A phenylalanine on a helix stands out in a site otherwise built mostly from strands and loops. It belongs to a bacterial PilZ domain-containing protein, the target of the nanobody below.

Target sequence: MKGNKVEISLNTPILIEVHEGEGPHKTREEAVTRIVGTVLDVSEAGLTVEWSELYNERRQKLAPPRRWVFLPLFKIDHCTALS

Starting nanobody: DVQLVESGGGLVQAGGSLRLSCAASGFTFSSNNMYWGRQAPGKGREWVSGIRGDGSKTAYASSVKGRFTISRDNAKNTLYLQMNNLKPEDTALYYCVKEGKISLDSPDNAYGYYYWGQGTQVTVSS

Computed backbone of the complex, before any changes:
Amino acid sequence: MKGNKVEISLNTPILIEVHEGEGPHKTREEAVTRIVGTVLDVSEAGLTVEWSELYNERRQKLAPPRRWVFLPLFKIDHCTALS
Amino acid sequence: DVQLVESGGGLVQAGGSLRLSCAASGFTFSSNNMYWGRQAPGKGREWVSGIRGDGSKTAYASSVKGRFTISRDNAKNTLYLQMNNLKPEDTALYYCVKEGKISLDSPDNAYGYYYWGQGTQVTVSS
């Protein structure tokens, strides 16, 4: 479980800033509904995941920097092991 | 500045009901997912329920599903938790929680920010 690569669908999306066009000041919000990443920690409260891929509701892949996120258990619609 | 002010807690007998409120300010309330969390004596924080910014989706911890109802009034910038059929194990400090936004300018070790209010005490007697 810890250390596994997973795909997670979210009940409530995570808001993320992404670049729109050229320059660091042109940004927009995207709603992330699916995460591919590695489980860093498991607790009764939820999962800590280091993402490698993020997707919006339209299944468009977003290109974020690598980050960790804590996901409360009820925020997770379903989680599928990929390895 | 983000401010989250919880109210509506108190002492109630098992089987009773309470309605918690959270007055929010300092951000665009309707754009933000909101949550209720709680912390029982001697235990870690537990996530109770969440609601999407537009109110279109809700989620609950298994321990409260069917008994608690999260809602929001975006015109009043207020988050609610209706708690029914309360049990002694629901005794806790209940927190209003705002989910932050992940910025591309954050340091490498960034994650979604969660802002917790001061809490309102709920005590359920047997």

Every structure and binding effect here is computed, and none is measured. Each trial swaps nanobody residues in the working design, the best so far, which changes only when a trial is carried forward.

Q: Tyr35 in CDR1 hydrogen-bonds to target Thr12 and Lys75 and rests on Phe74. How does Y35L affect the favourability of binding?

A: It is predicted to be about the same, so Tyr35 stays. Leucine lies against target Pro72 and Phe74, and this nonpolar contact may offset the lost hydrogen bonds.

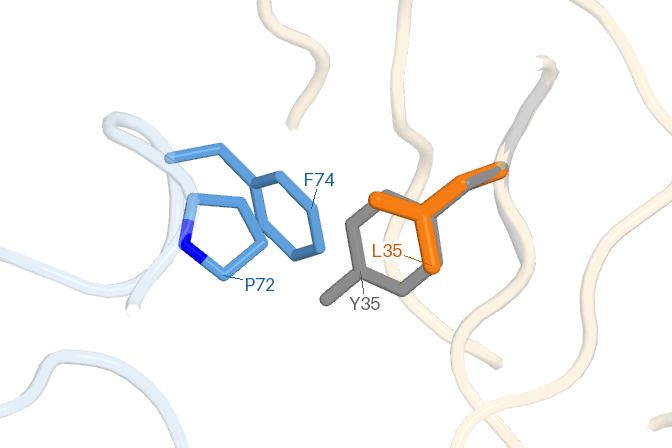
Y35L beside target Pro72 and Phe74, with the old binder overlaid on the new pose, the old side chain gray, the new one orange and target residues blue. Dashes in these pictures mark polar contacts in a single prediction; the text counts only contacts that most of the models share.

Q: In CDR3, Glu99 forms a salt bridge with target Lys75, while Leu104 touches target Glu17, Val18, His19 and Pro65 and bonds through its backbone to Arg67. How would affinity compare with E99S/L104F?

A: Predicted affinity is lower. No reliable pose emerges, so the lost charge and the bulkier ring both remain suspects.

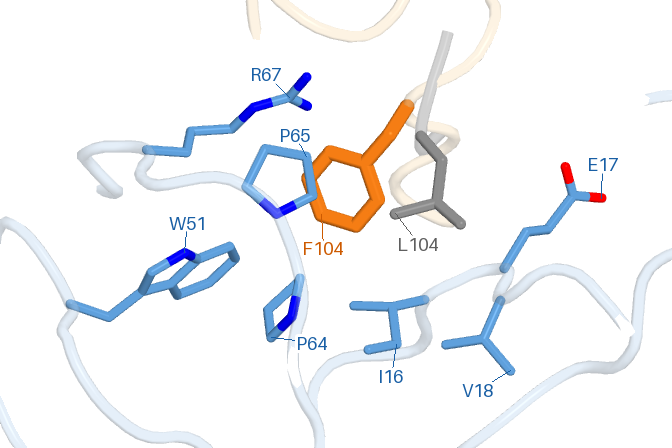
L104F among target Glu17, Val18, Pro65 and Arg67.

Q: Gly50 in CDR2 grazes target Phe74, and Asp105 in CDR3 grazes target Arg67. If we make G50R/D105E, do we lose affinity?

A: Yes, modelled affinity falls. Arginine may not fit where glycine sits, but the pose is too uncertain to tell.

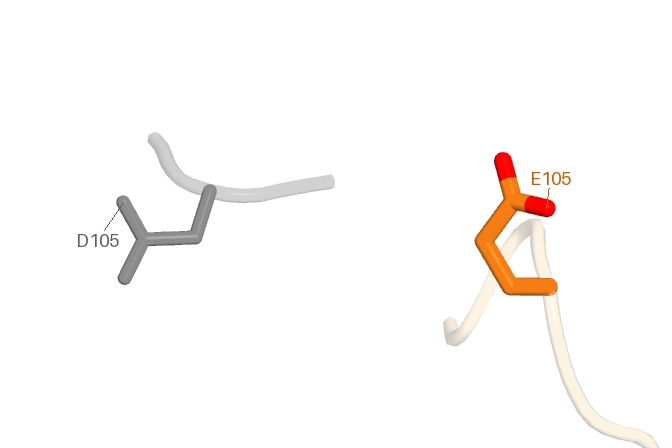
D105E overlaid on the earlier design's pose, with no target residue near enough to draw.

Q: Arg52 in CDR2 touches target Pro13 and pairs with target Glu57. In CDR3, Ile102 sits against target Ile14, Ile16 and Trp51, and Tyr111 brushes target Trp68. Should I prioritize R52G/I102F/Y111H?

A: Yes, predicted binding rises, and all three swaps enter the working design. Phe102 keeps isoleucine's contacts, including backbone hydrogen bonds with target Leu15 and Glu17, and adds Val69. Gly52 only skims target Thr12, and His111 has no lasting contact. Elsewhere, binder Asn109 bonds to the backbone of target Trp68 and binder Tyr114 settles on target Phe70, while binder Lys101 loses its packing against target Glu29. The ring plausibly fills a hydrophobic pocket better, though no swap is isolated.

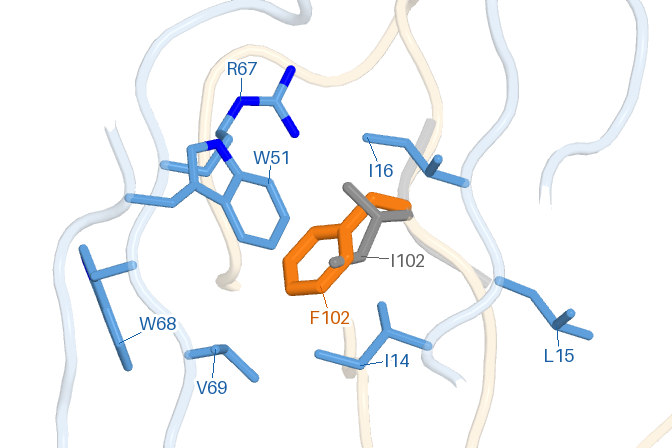
I102F among target Ile14, Ile16, Trp51 and Val69.

Q: Tyr113 in CDR3 leans on target Val69. What does Y113W do to the favourability of binding?

A: It goes down in the prediction. Tryptophan reaches target Ile14, Trp51 and Val69, but binder Phe102 loses Ile14 and Val69, and binder Ser103 loses its backbone bond to target Arg67. The two rings seem to compete for one pocket.

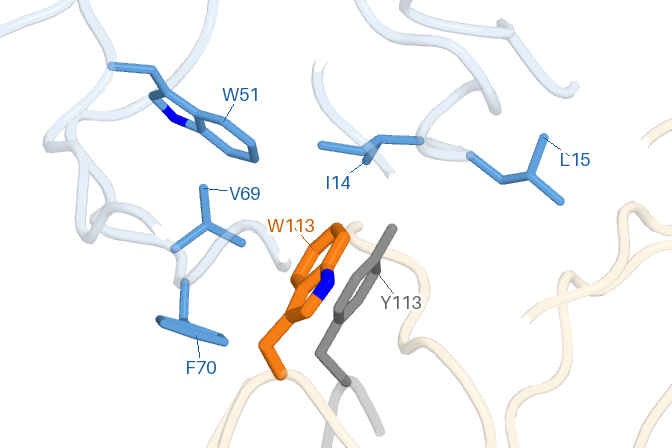
Y113W near target Ile14, Trp51 and Val69.

Q: Binder Leu104 now rests on target Val18 and Pro65. Imagine a version differing only by L104R: how would its affinity compare?

A: Predicted affinity is higher, and the swap is carried forward. Arginine lies against target His19 and hydrogen-bonds to it. A long side chain with a polar tip probably suits this partly polar strand.

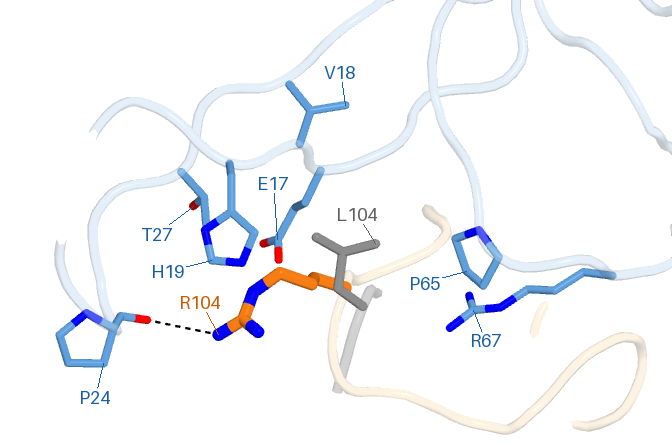
L104R near target Glu17, Val18, His19 and Pro65.

Q: Binder Phe102 contacts target Ile14, Ile16, Trp51, Arg67 and Val69. Does F102L cost affinity?

A: Yes, computed affinity falls sharply. Leucine keeps the backbone bonds but packs against only Ile16 and Trp51, and binder Asn33 loses contact with target Thr12. The smaller side chain likely underfills the pocket.

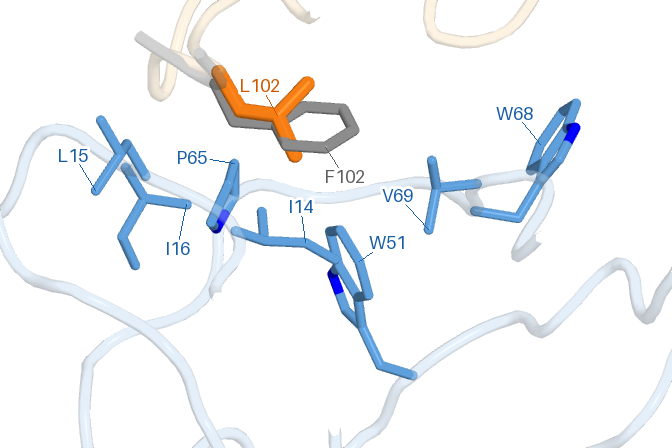
F102L among target Ile14, Ile16, Trp51 and Val69.

Q: F102Y adds a hydroxyl to the ring in that same pocket. Should I prioritize it?

A: No, predicted binding drops steeply. There is no trustworthy pose, but a hydroxyl may be hard to accommodate among these nonpolar side chains.

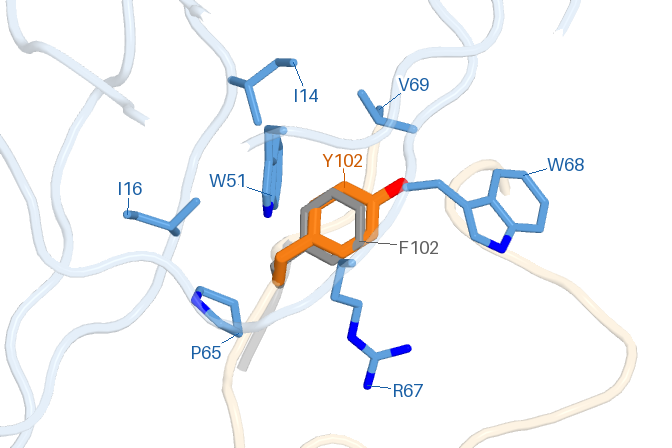
F102Y among target Ile14, Ile16, Trp51 and Val69.

Q: Asn33 in CDR1 touches target Thr12 and hydrogen-bonds to the backbone of Pro13, while Ser106 in CDR3 brushes target Arg67. How does N33F/S106T affect binding?

A: It is predicted to become less favourable. Phe33 still touches Thr12 but cannot make the hydrogen bond. Thr106 packs against Arg67 and bonds to it through the backbone, and binder Lys101, Pro107 and Ala110 also gain contacts. The lost bond may outweigh these gains, though either swap could be responsible.

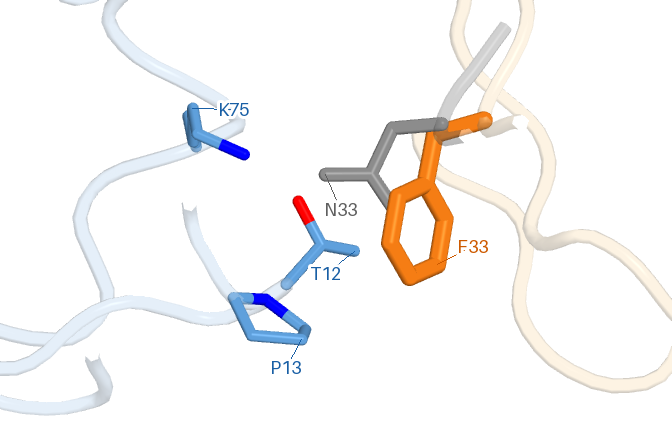
N33F beside target Thr12, Pro13 and Lys75.

Q: Ile51 in CDR2 only just reaches target Thr12. How would a version with I51L compare?

A: Its expected affinity is lower. Leucine makes no stable target contact, and so small a change in contacts does not explain the result.

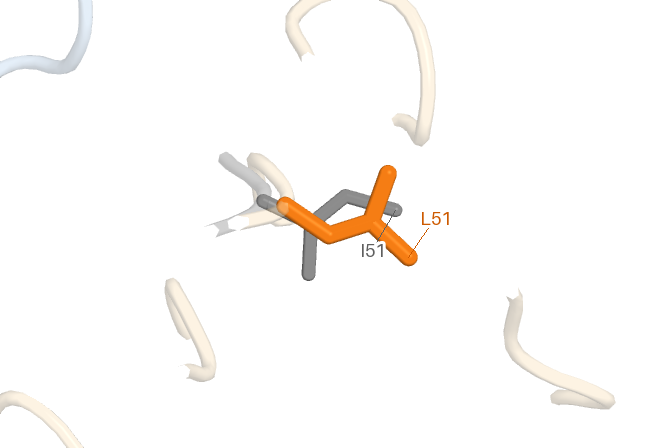
I51L, with no target residue close enough to show.

Q: Binder Asn33 bonds to the backbone of target Pro13, and binder Arg104 to target His19. If we make N33A/R104L, do we lose affinity?

A: Yes, predicted affinity falls. Ala33 merely grazes target Phe74, Leu104 rests on target Glu17, Val18, His19 and Pro65, and binder Phe102 loses target Arg67. Both hydrogen bonds vanish, and undoing the earlier arginine gain probably explains at least part of the drop.

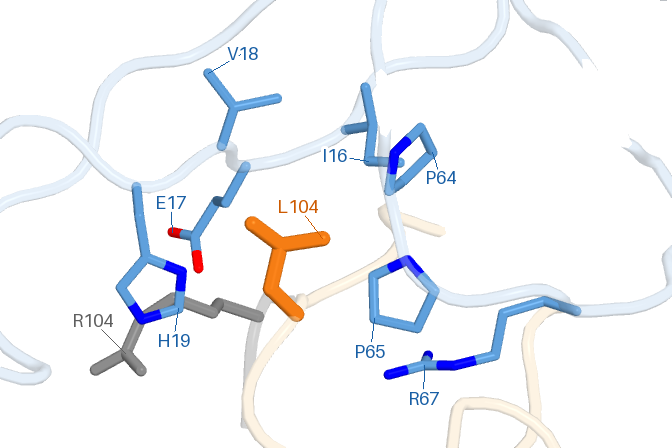
R104L near target Glu17, Val18, His19 and Pro65.

Q: Binder Asn33, Tyr35 and Tyr113 rest on target Thr12, Phe74 and Val69 respectively. Does N33Y/Y35I/Y113S deserve priority?

A: No, modelled binding is far weaker. The pose shifts, with Tyr33 against target Thr12, Phe74 and Lys75, Ile35 hardly reaching Phe74, and Ser113 skimming target Arg66. CDR3 picks up other contacts, but its Phe102 loses target Arg67. Removing two rings and the bond to Pro13 together may unseat the binder.

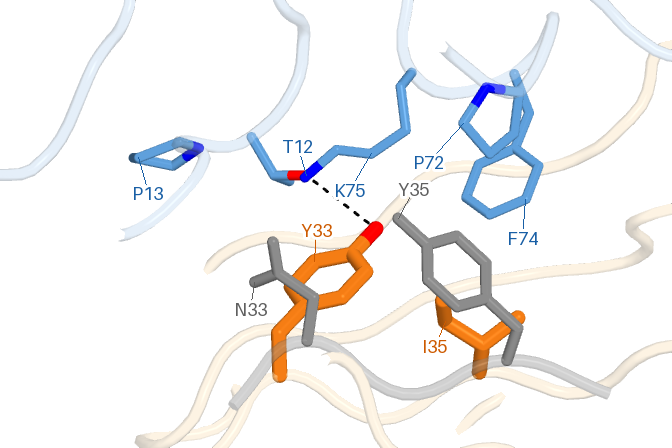
N33Y/Y35I near target Thr12, Pro13, Phe74 and Lys75.

Q: Binder Gly52 lightly touches target Thr12. How is the favourability of binding affected by G52L?

A: It is computed to go down. Leucine packs against Thr12, and binder Lys101 and Tyr113 gain contacts, but binder Asn33 loses its own packing on Thr12. Leucine may be displacing a useful neighbour.

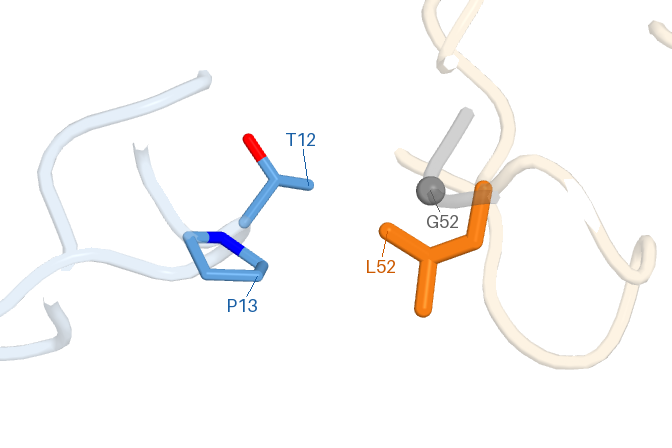
G52L beside target Thr12 and Pro13.

Q: In CDR3, Arg104 holds target His19, Asn109 touches target Arg67 and Trp68 and bonds to the latter's backbone, and Ala110 rests on Trp68. How would affinity compare with R104L/N109Y/A110G?

A: It is predicted to be lower. Leu104 lies along target Glu17, Val18 and His19, with a backbone bond to Glu17. Tyr109 keeps only Arg67, and Gly110 has no steady partner. Losing the His19 bond and the hold on Trp68 is a plausible cause.

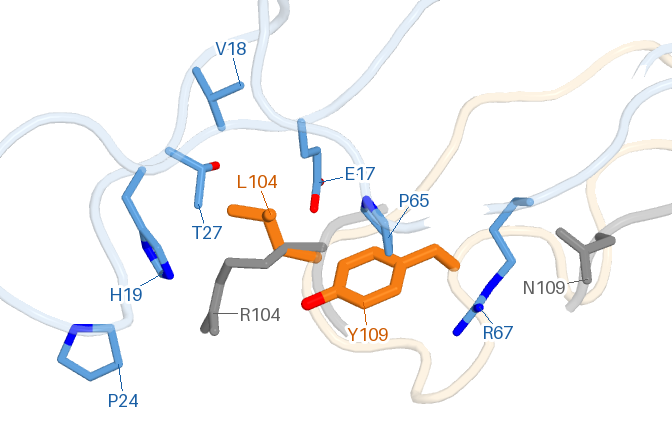
R104L/N109Y with target Glu17, Val18, His19 and Arg67.

Q: Lys57 in CDR2 brushes target Asn11 and Thr12. In CDR3, Pro107 has no regular contact, while Tyr114 lies on target Phe70 and bonds to its backbone. Do we lose affinity with K57S/P107K/Y114I?

A: Yes, the predicted loss is large, and no dependable pose explains it. Isoleucine cannot make tyrosine's hydrogen bond, and removing proline could loosen the loop.

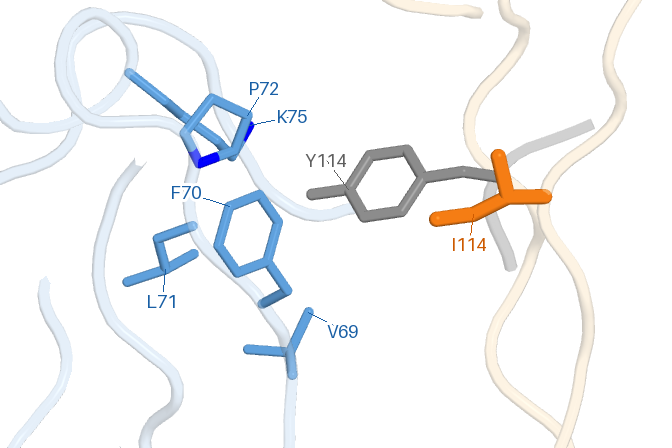
Y114I overlaid on the earlier design's pose, near target Val69, Phe70 and Pro72.

Q: In CDR2, Gly52 grazes target Thr12 and Ala59 touches target Phe74. Should I prioritize G52R/A59L?

A: Yes, predicted binding rises greatly, and both swaps join the working design. The restored Arg52 lies along target Thr12 and Pro13, Leu59 spans target Asn11 and Phe74, and binder Lys57 now packs against Asn11. Fuller coverage of this loop and helix probably helps, though neither swap can take sole credit.

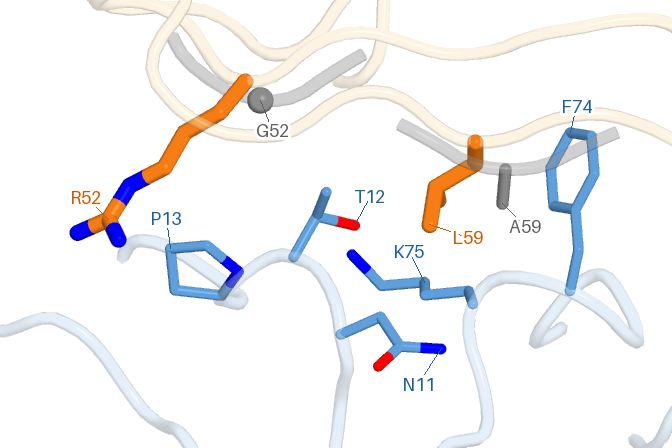
G52R/A59L near target Asn11, Thr12, Pro13 and Phe74.

Q: The backbone of binder Ser106 now hydrogen-bonds to target Arg67. How does S106E affect the favourability of binding?

A: The prediction is essentially unchanged, so serine stays. Glutamate scarcely reaches Arg67 and forms no salt bridge, despite their opposite charges.

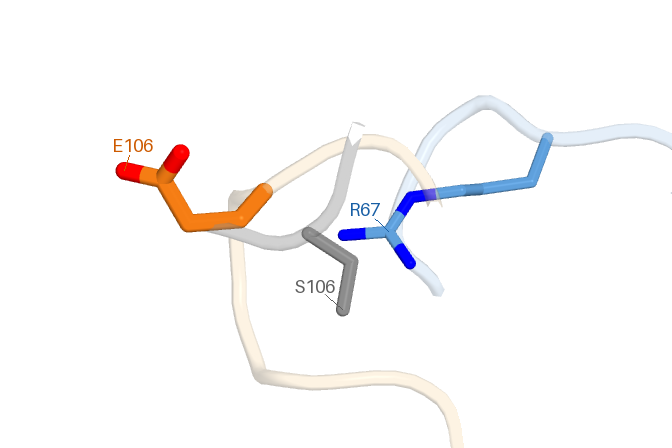
S106E beside target Arg67.

Q: Binder Phe102 occupies the pocket around target Trp51 and pairs its backbone with target Leu15 and Glu17. How would a version with F102G compare?

A: Its predicted affinity is far lower. Glycine keeps only the Leu15 bond, and a regained bond from binder Tyr35 to target Lys75 apparently cannot make up for the empty pocket.

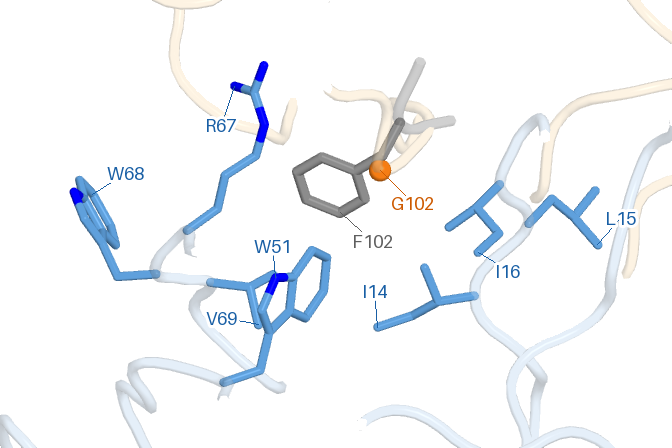
F102G among target Ile14, Ile16, Trp51 and Val69.

The best design overall carries A59L/I102F/L104R/Y111H and is predicted, with a confidently modelled interface, to bind far better than the start.

Final sequence: DVQLVESGGGLVQAGGSLRLSCAASGFTFSSNNMYWGRQAPGKGREWVSGIRGDGSKTLYASSVKGRFTISRDNAKNTLYLQMNNLKPEDTALYYCVKEGKFSRDSPDNAHGYYYWGQGTQVTVSS

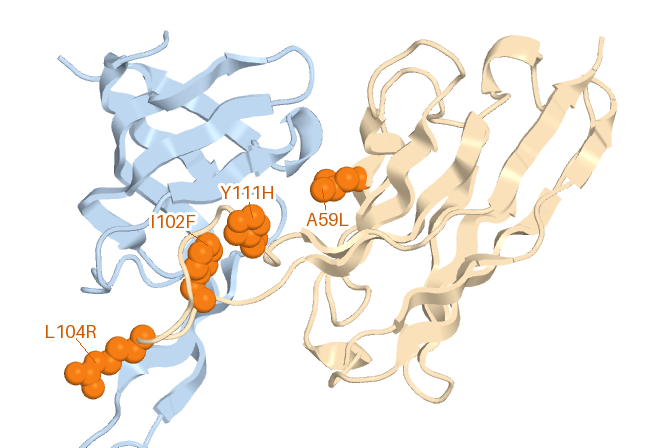
The whole final complex, with the target pale blue, the binder pale orange and side chains that differ from the start as orange spheres.

Against this target, the predictions favour phenylalanine at binder position 102, filling the pocket of target Ile14, Ile16, Trp51 and Val69 while its backbone pairs with Leu15 and Glu17. They also favour arginine at 104, for its bond to target His19, and the combination of Arg52 and Leu59 over target Asn11 to Pro13 and Phe74.

The favoured design keeps binder Trp47 and Tyr35 on target Phe74, and binder Tyr113 and Tyr114 on target Val69 and Phe70. Its Asn33 bonds to target Pro13, while its Glu99 and Lys101 form salt bridges with target Lys75 and Glu29. Leucine at 35 and glutamate at 106 are tolerated. The predictions disfavour leucine, glycine or tyrosine at 102, a competing tryptophan at 113, leucine at 51 or 52, and the tested combinations that strip polar contacts from 33, 99, 109 or 114.